# Mutating a minibinder against carbon monoxide dehydrogenase subunit G

The surface that this binder covered on bacterial carbon monoxide dehydrogenase subunit G was largely nonpolar, formed by the face of a β-sheet, neighbouring helices and flanking loops. The 68-residue minibinder laid its third helix against the sheet, while its first two helices met the surrounding rim. Every complex described here was computed, and every outcome is a prediction rather than a measurement.

Target sequence: MTIDGEYTFRAPRETVWELLQDPDVLVKALPGAKKLEGIGEDRFVGVMRVGVGPVTAAEWSVNVQLKDLLPPESYAMHMEGKSPLGFTRGTGTVTLVAEDENSTRMHYQGDVQLGGKIAGVGQRLLDQVAKLLARQGLEALNREVEARLAR

Starting binder: SSLKEALRAYMAELKKMFGPDDAEELLRLIKEEAKESDIDIEEIMEIVPPIYFFFNLFFLRVGVKSSQ

All mutations were in the binder. Each mutant was built from the best design so far and compared with it.

## 1. E32→D, E43→K and L57→I

Together, E32→D, E43→K and L57→I left the modelled interface about as good as before. In binder helix 2, the shorter aspartate lost the salt bridge to target R124. In helix 3, lysine only grazed target K117, as glutamate had, while isoleucine added target L30 and M77 to leucine's contact with M79. Gain and loss may have cancelled, and the starting design stayed.

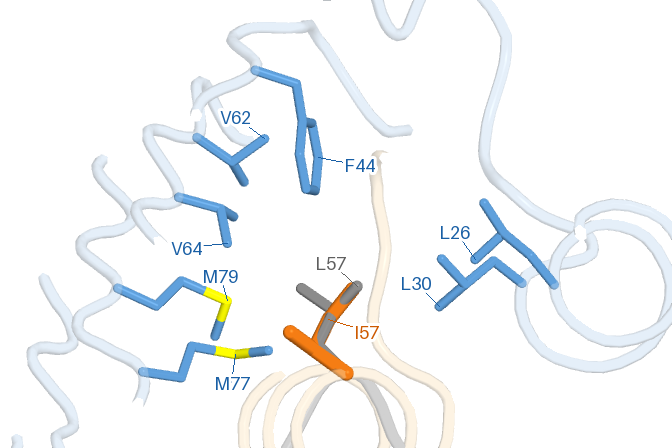
L57→I among target L30, M77 and M79, with the old side chain gray, the new one orange and target residues blue. These views use one predicted model apiece and draw its polar contacts as dashes; the description keeps to bonds found in a majority of the models.

## 2. E46→R

With E46→R, the binder was about as likely to bind, by the model. This helix 3 position had packed against target V55 and L85; arginine kept L85 and traded V55 for T56. Reversing the charge beside these uncharged residues brought no evident benefit, and the mutation was dropped.

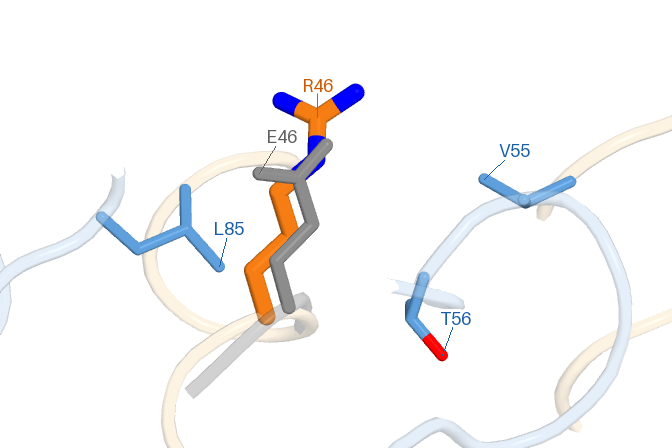
E46→R beside target V55, T56 and L85.

## 3. E46→H

E46→H improved the modelled interface. Histidine also touched target T56 and L85, so the partners alone did not explain its advantage over arginine. A compact, mostly neutral ring may have suited this spot better than either flexible, charged chain. Nearby, binder I47 gained target L126 and binder I51 gained target L114. This became the best design so far.

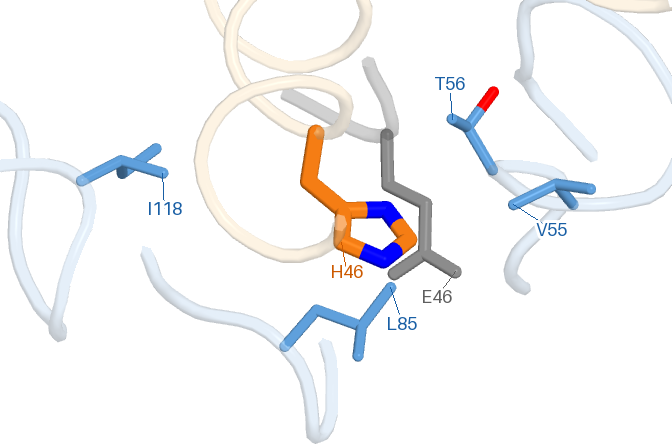
E46→H with target V55, T56, L85 and I118.

## 4. N56→F

The N56→F mutant was less likely to bind, by the model, and was set aside. Asparagine, in helix 3, had rested on target A29 and L30. Phenylalanine kept both and reached target V25, L26, G137 and L141, but binder I51 lost target V129 and binder F53 lost target W60. Making room for the ring may have disturbed the rest of the helix.

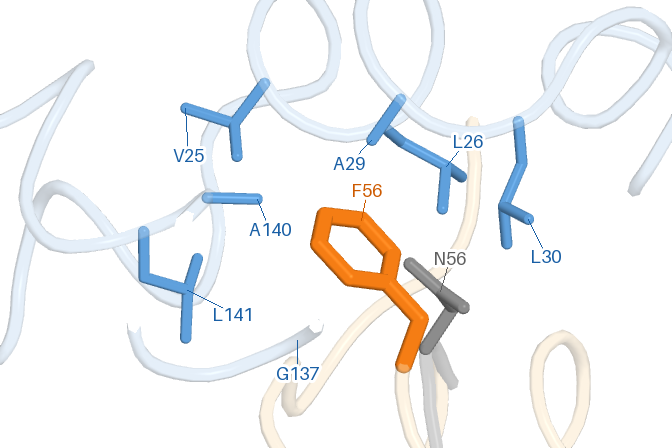
N56→F among target V25, L26, A29, L30, G137 and L141.

## 5. A9→L

A9→L made no real difference to the modelled interface. In this design, neither alanine nor leucine at this helix 1 position held a steady contact with the target, so the extra nonpolar surface apparently went unused. Alanine stayed.

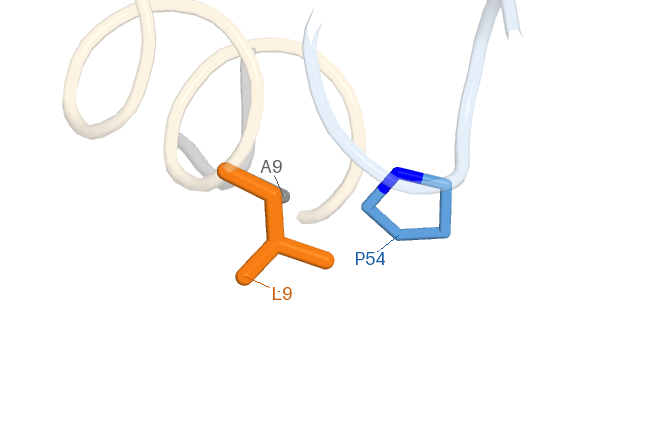
A9→L near target P54.

## 6. P50→M and Y52→F

Combining P50→M and Y52→F in helix 3 made the binder more likely to bind, by the model. Proline had touched target W60, T88 and L114; methionine kept W60 and L114 and extended to G86, F87 and I118. Phenylalanine retained target L133 but gave up tyrosine's packing on target L30 and V50 and its hydrogen bond to the backbone of target A29.

A flexible nonpolar chain may have filled the space better than proline, while also restoring a backbone NH to the helix. Neither mutation was tested alone, and both were carried forward.

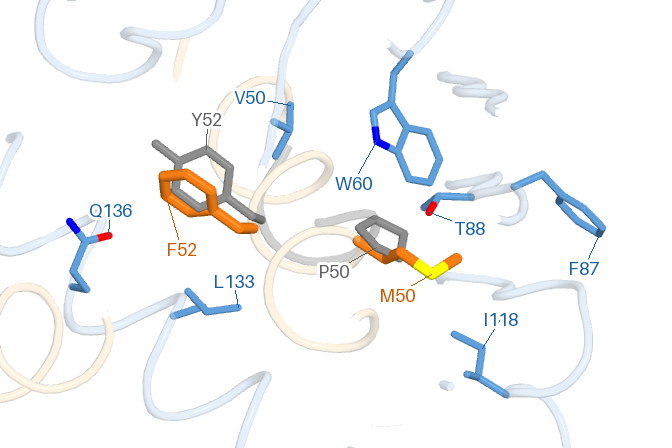
P50→M and Y52→F with target V50, W60, F87, I118 and L133.

## 7. N56→F

On this new background, N56→F made the modelled interface deteriorate. Where asparagine had touched only target L30, the ring added A29, L133, G137 and L141. Meanwhile binder H46 lost target L85, and binder I47 lost target L126 and V129. As in mutant 4, local packing seemed to come at a cost elsewhere along the helix, and asparagine stayed.

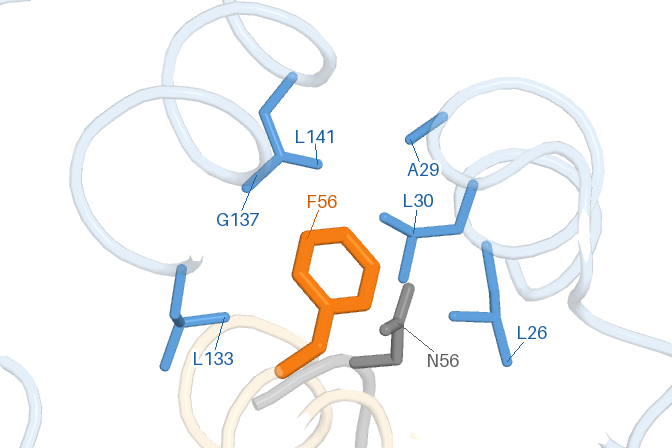
N56→F among target A29, L30, L133, G137 and L141.

## 8. N56→D

N56→D left the binder far less likely to bind, by the model. Aspartate touched target M48 in place of L30, and binder I47 again lost target L126 and V129. Aspartate is close to asparagine in size, so the probable cause was a negative charge stranded in nonpolar surroundings. With the phenylalanine results, this suggested a preference for a small, neutral residue. The mutation was discarded.

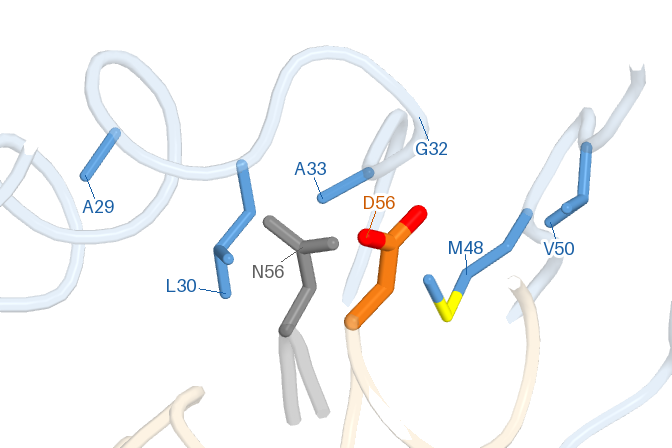
N56→D near target A29, L30 and M48.

## 9. F59→L and V64→L

The modelled interface held roughly steady under F59→L and V64→L. In the loop after helix 3, leucine kept phenylalanine's contacts with target Y108, A134 and L138, but lost target M106 and a backbone hydrogen bond to target Y75. In helix 4, valine had hardly reached the target, whereas leucine packed against its L36, F44, V64 and L66. The changes may have offset each other, and neither was kept.

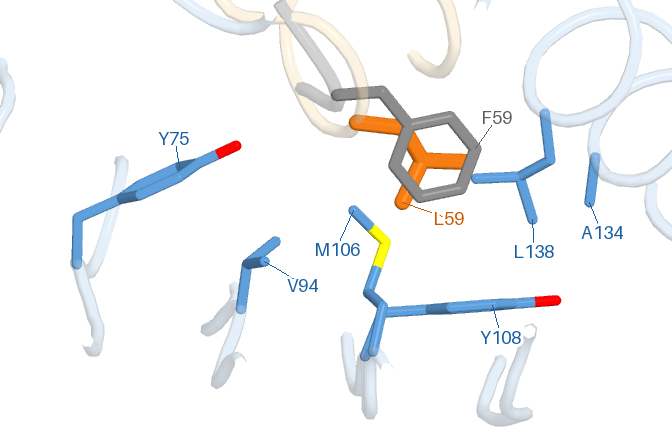
F59→L with target Y75, M106, Y108, A134 and L138.

## 10. I47→V, L57→W and L60→P

The modelled interface improved with I47→V, L57→W and L60→P. In helix 3, leucine at position 57 had touched target M48 and M79; tryptophan kept these and spread across target L30, L36, F44, V62, V64 and M77. Valine held target I118, V121 and V129 but lost L126. In the following loop, proline made only glancing contact where leucine had packed against target L20, V25 and L26.

A large aromatic ring filling a roomy hydrophobic pocket was the most plausible source of the gain, although no mutant isolated it. All three mutations entered the best design so far.

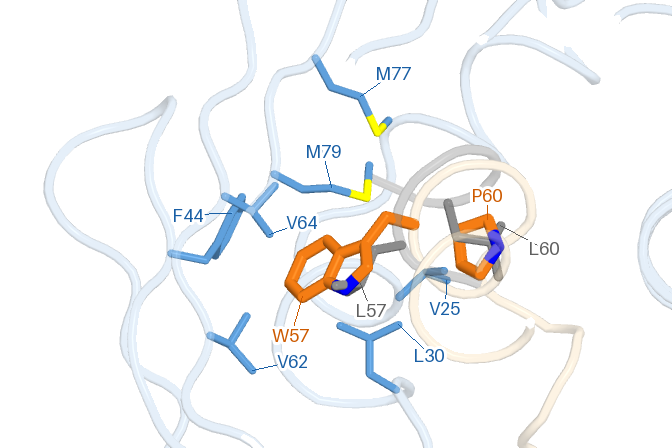
L57→W and L60→P with target V25, L30, F44, V62, V64, M77 and M79.

## 11. V48→I and F53→Y

By the model, V48→I with F53→Y made binding less likely. Both lay in helix 3. Isoleucine kept valine's partners, target V52 and V129. Tyrosine kept most of phenylalanine's packing, added target M48 and hydrogen-bonded to the backbone of target E80. However, binder V47 lost target V129 and binder W57 lost target V62. Either enlargement could have crowded a snug fit, and the pair was dropped.

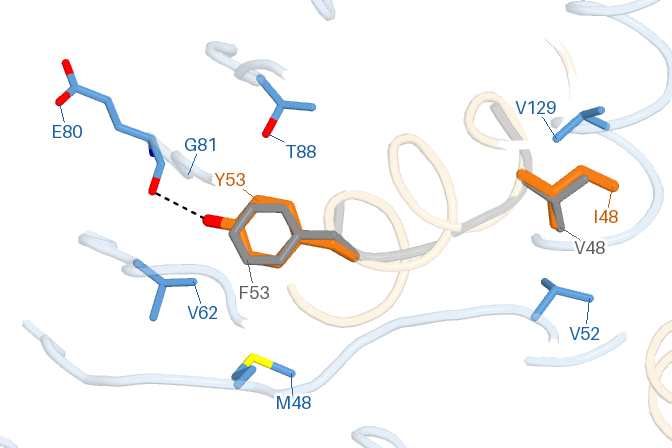
F53→Y and V48→I with target M48, V52, V62, E80 and V129.

## 12. F58→I

F58→I left the binder about as likely to bind, by the model. At the end of helix 3, phenylalanine had lain against target I3, M77, G92, V94 and G110. Isoleucine kept only M77, while its backbone formed a hydrogen bond to target Y75. That bond may have compensated, or the ring may have mattered less than its contacts suggested. Phenylalanine stayed.

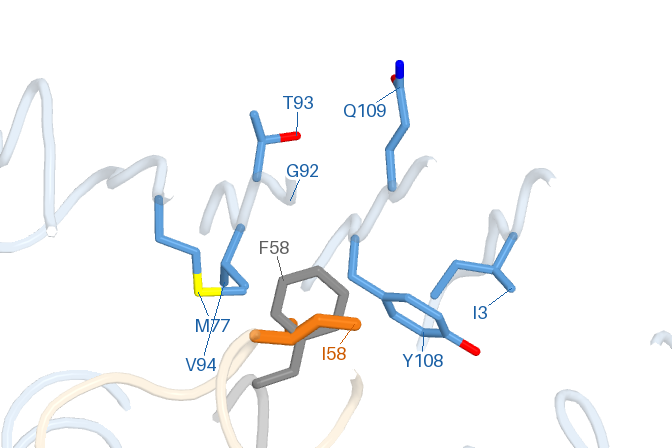
F58→I with target I3, M77, G92 and V94.

## 13. A9→L

Retested on the current background, A9→L neither improved nor weakened the modelled interface appreciably. Leucine now reached target P54, whereas alanine had no steady partner. Such a peripheral touch was apparently worth little, and the mutation was not kept.

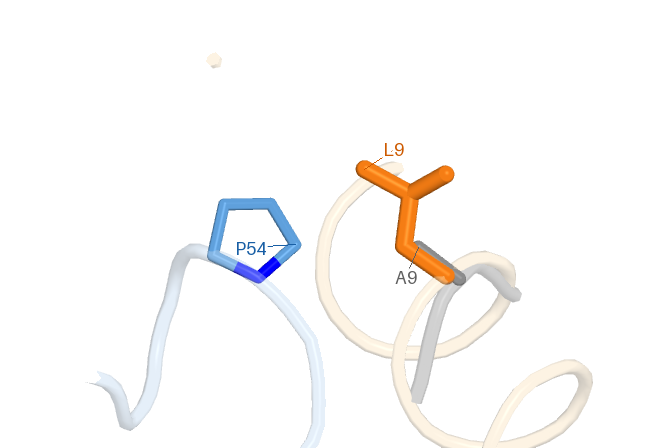
A9→L beside target P54.

## 14. I39→L and P49→F

With I39→L and P49→F, the modelled interface deteriorated sharply. In the loop before helix 3, leucine kept target V121 but exchanged G120 for K117. Within that helix, proline had sat against target G51 and V52, whereas phenylalanine touched V50 and V52. The whole binder shifted, and its helix 1 lost contacts with target V52, V55 and T56. The ring may have been too bulky to lie against the target loop. Both mutations were discarded.

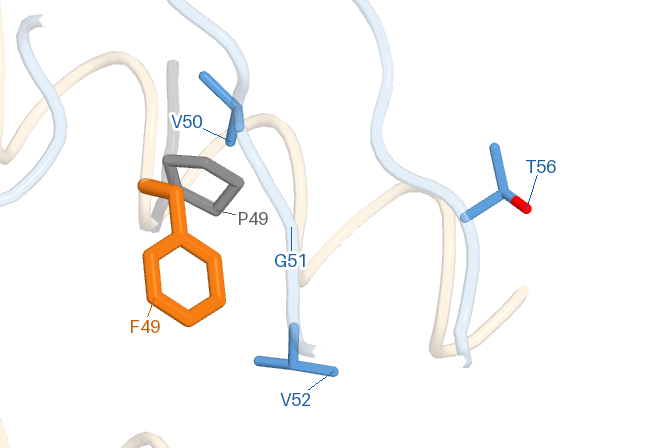
P49→F against target V50, G51, V52 and T56.

## 15. D22→N and I39→L

A mutant carrying D22→N and I39→L was less likely to bind, by the model. In helix 2, asparagine still packed against target L132 but, having no charge, lost the salt bridge to target R135. Leucine left isoleucine's partners, target G120 and V121, for K117. Either loss could have explained the decline, and the best design so far was unchanged.

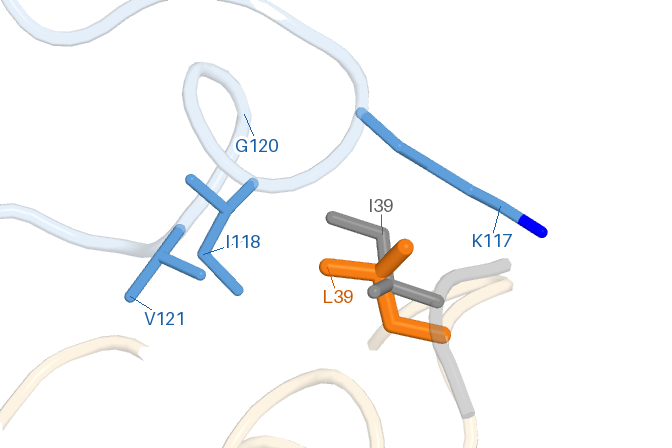
I39→L near target K117, I118, G120 and V121.

## 16. P49→F, I51→L and R61→Y

Binding became far less likely, by the model, with P49→F, I51→L and R61→Y. Phenylalanine again traded target G51 for V50. In helix 3, leucine kept target M1 and V129 but lost L114, L126 and L133. In helix 4, tyrosine gave up arginine's salt bridge to target E144, though it gained packing and a hydrogen bond to the backbone of target L19.

The binder shifted and lost helix 1 contacts, as in mutant 14. That made the shared P49→F the leading suspect, without clearing the other mutations. None was kept.

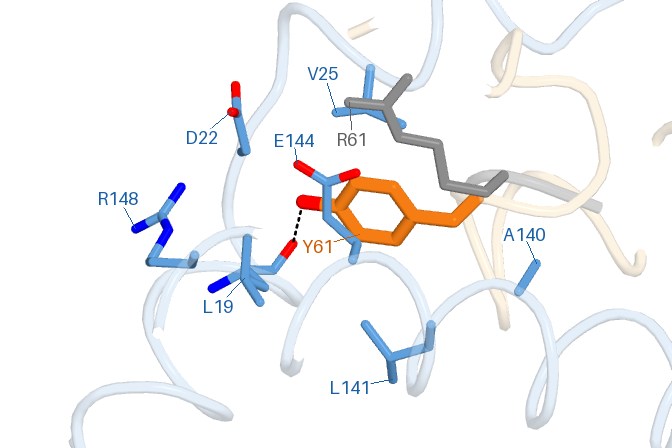
R61→Y with target L19, V25, A140, L141 and E144.

## 17. D22→E and F53→G

D22→E together with F53→G caused the modelled interface to deteriorate. Glutamate preserved both the packing on target L132 and the salt bridge to target R135. Glycine lost phenylalanine's contacts with target V50, V62, E80, G81 and T88, and merely brushed M79. An emptied pocket and a more flexible helix were the likelier explanation, though the two mutations were not separated. Both were dropped.

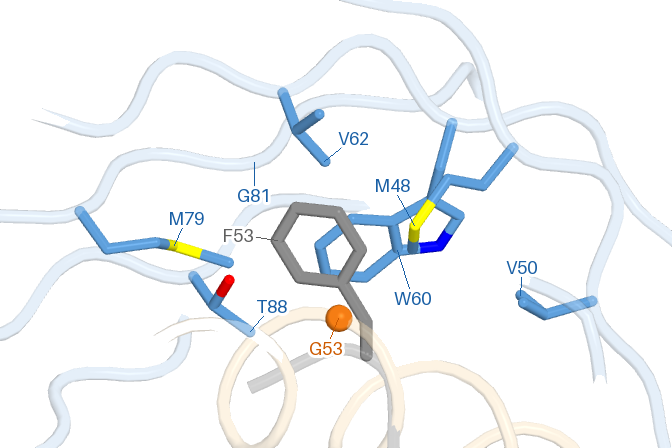
F53→G with target V50, V62, M79, G81 and T88.

## 18. P60→G

After P60→G, the modelled interface was much the same. Proline had only skimmed target L20, L26, A29 and L30, and glycine made a backbone hydrogen bond to target Y75. This loop position seemed to need neither proline's rigidity nor its side chain. The mutation was not adopted.

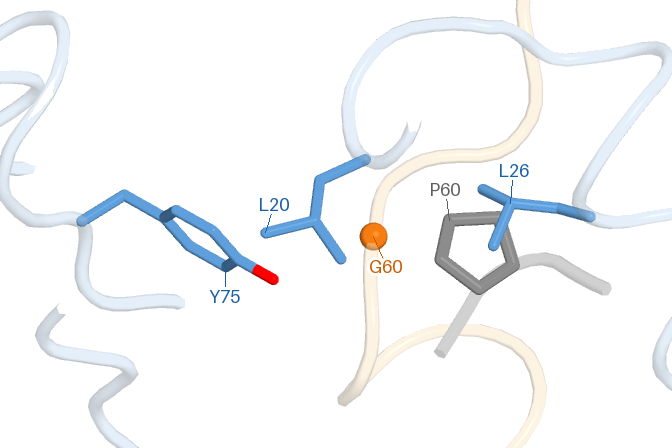
P60→G with target L20, L26 and Y75, the old binder overlaid on the new pose.

## The resulting design

The best design overall was mutant 10, which carried E46→H, I47→V, P50→M, Y52→F, L57→W and L60→P. By the model, it was far more likely to bind than the starting design, and its interface was predicted with confidence.

Final binder: SSLKEALRAYMAELKKMFGPDDAEELLRLIKEEAKESDIDIEEIMHVVPMIFFFFNWFFPRVGVKSSQ

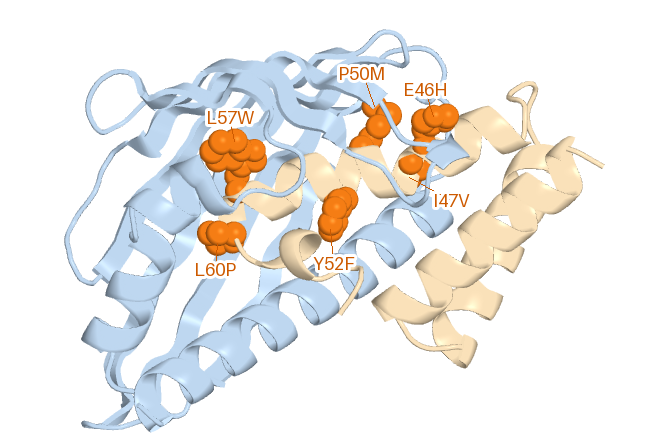
The whole final complex, with the target pale blue, the binder pale orange and side chains that differ from the start as orange spheres.

## What the target wants from a binder

The predictions favored a hydrophobic third helix fitted closely to the target. Within combined mutants, they favored tryptophan at binder position 57, in the pocket around target F44, V62 and M77, and methionine at 50, against target W60 and I118. Phenylalanine at 53 and isoleucine at 51 appeared worth preserving. Binder F54 and F55 also packed into the core but were never varied.

Around that core, the model preferred histidine at binder position 46, small and neutral asparagine at 56, and compact proline at 49. The best design also retained binder I39 against target V121, an acid at 22 facing target R135, and arginine at 61 facing target E144, although none was tested alone. Binder positions 9, 58 and 60 tolerated the single mutations tried.

The predictions argued against a negative charge or a bulky ring at binder position 56 and, less directly, against a ring at 49 or an emptied pocket at 53. Added contacts tended to be favored only when the rest of the binder stayed well seated.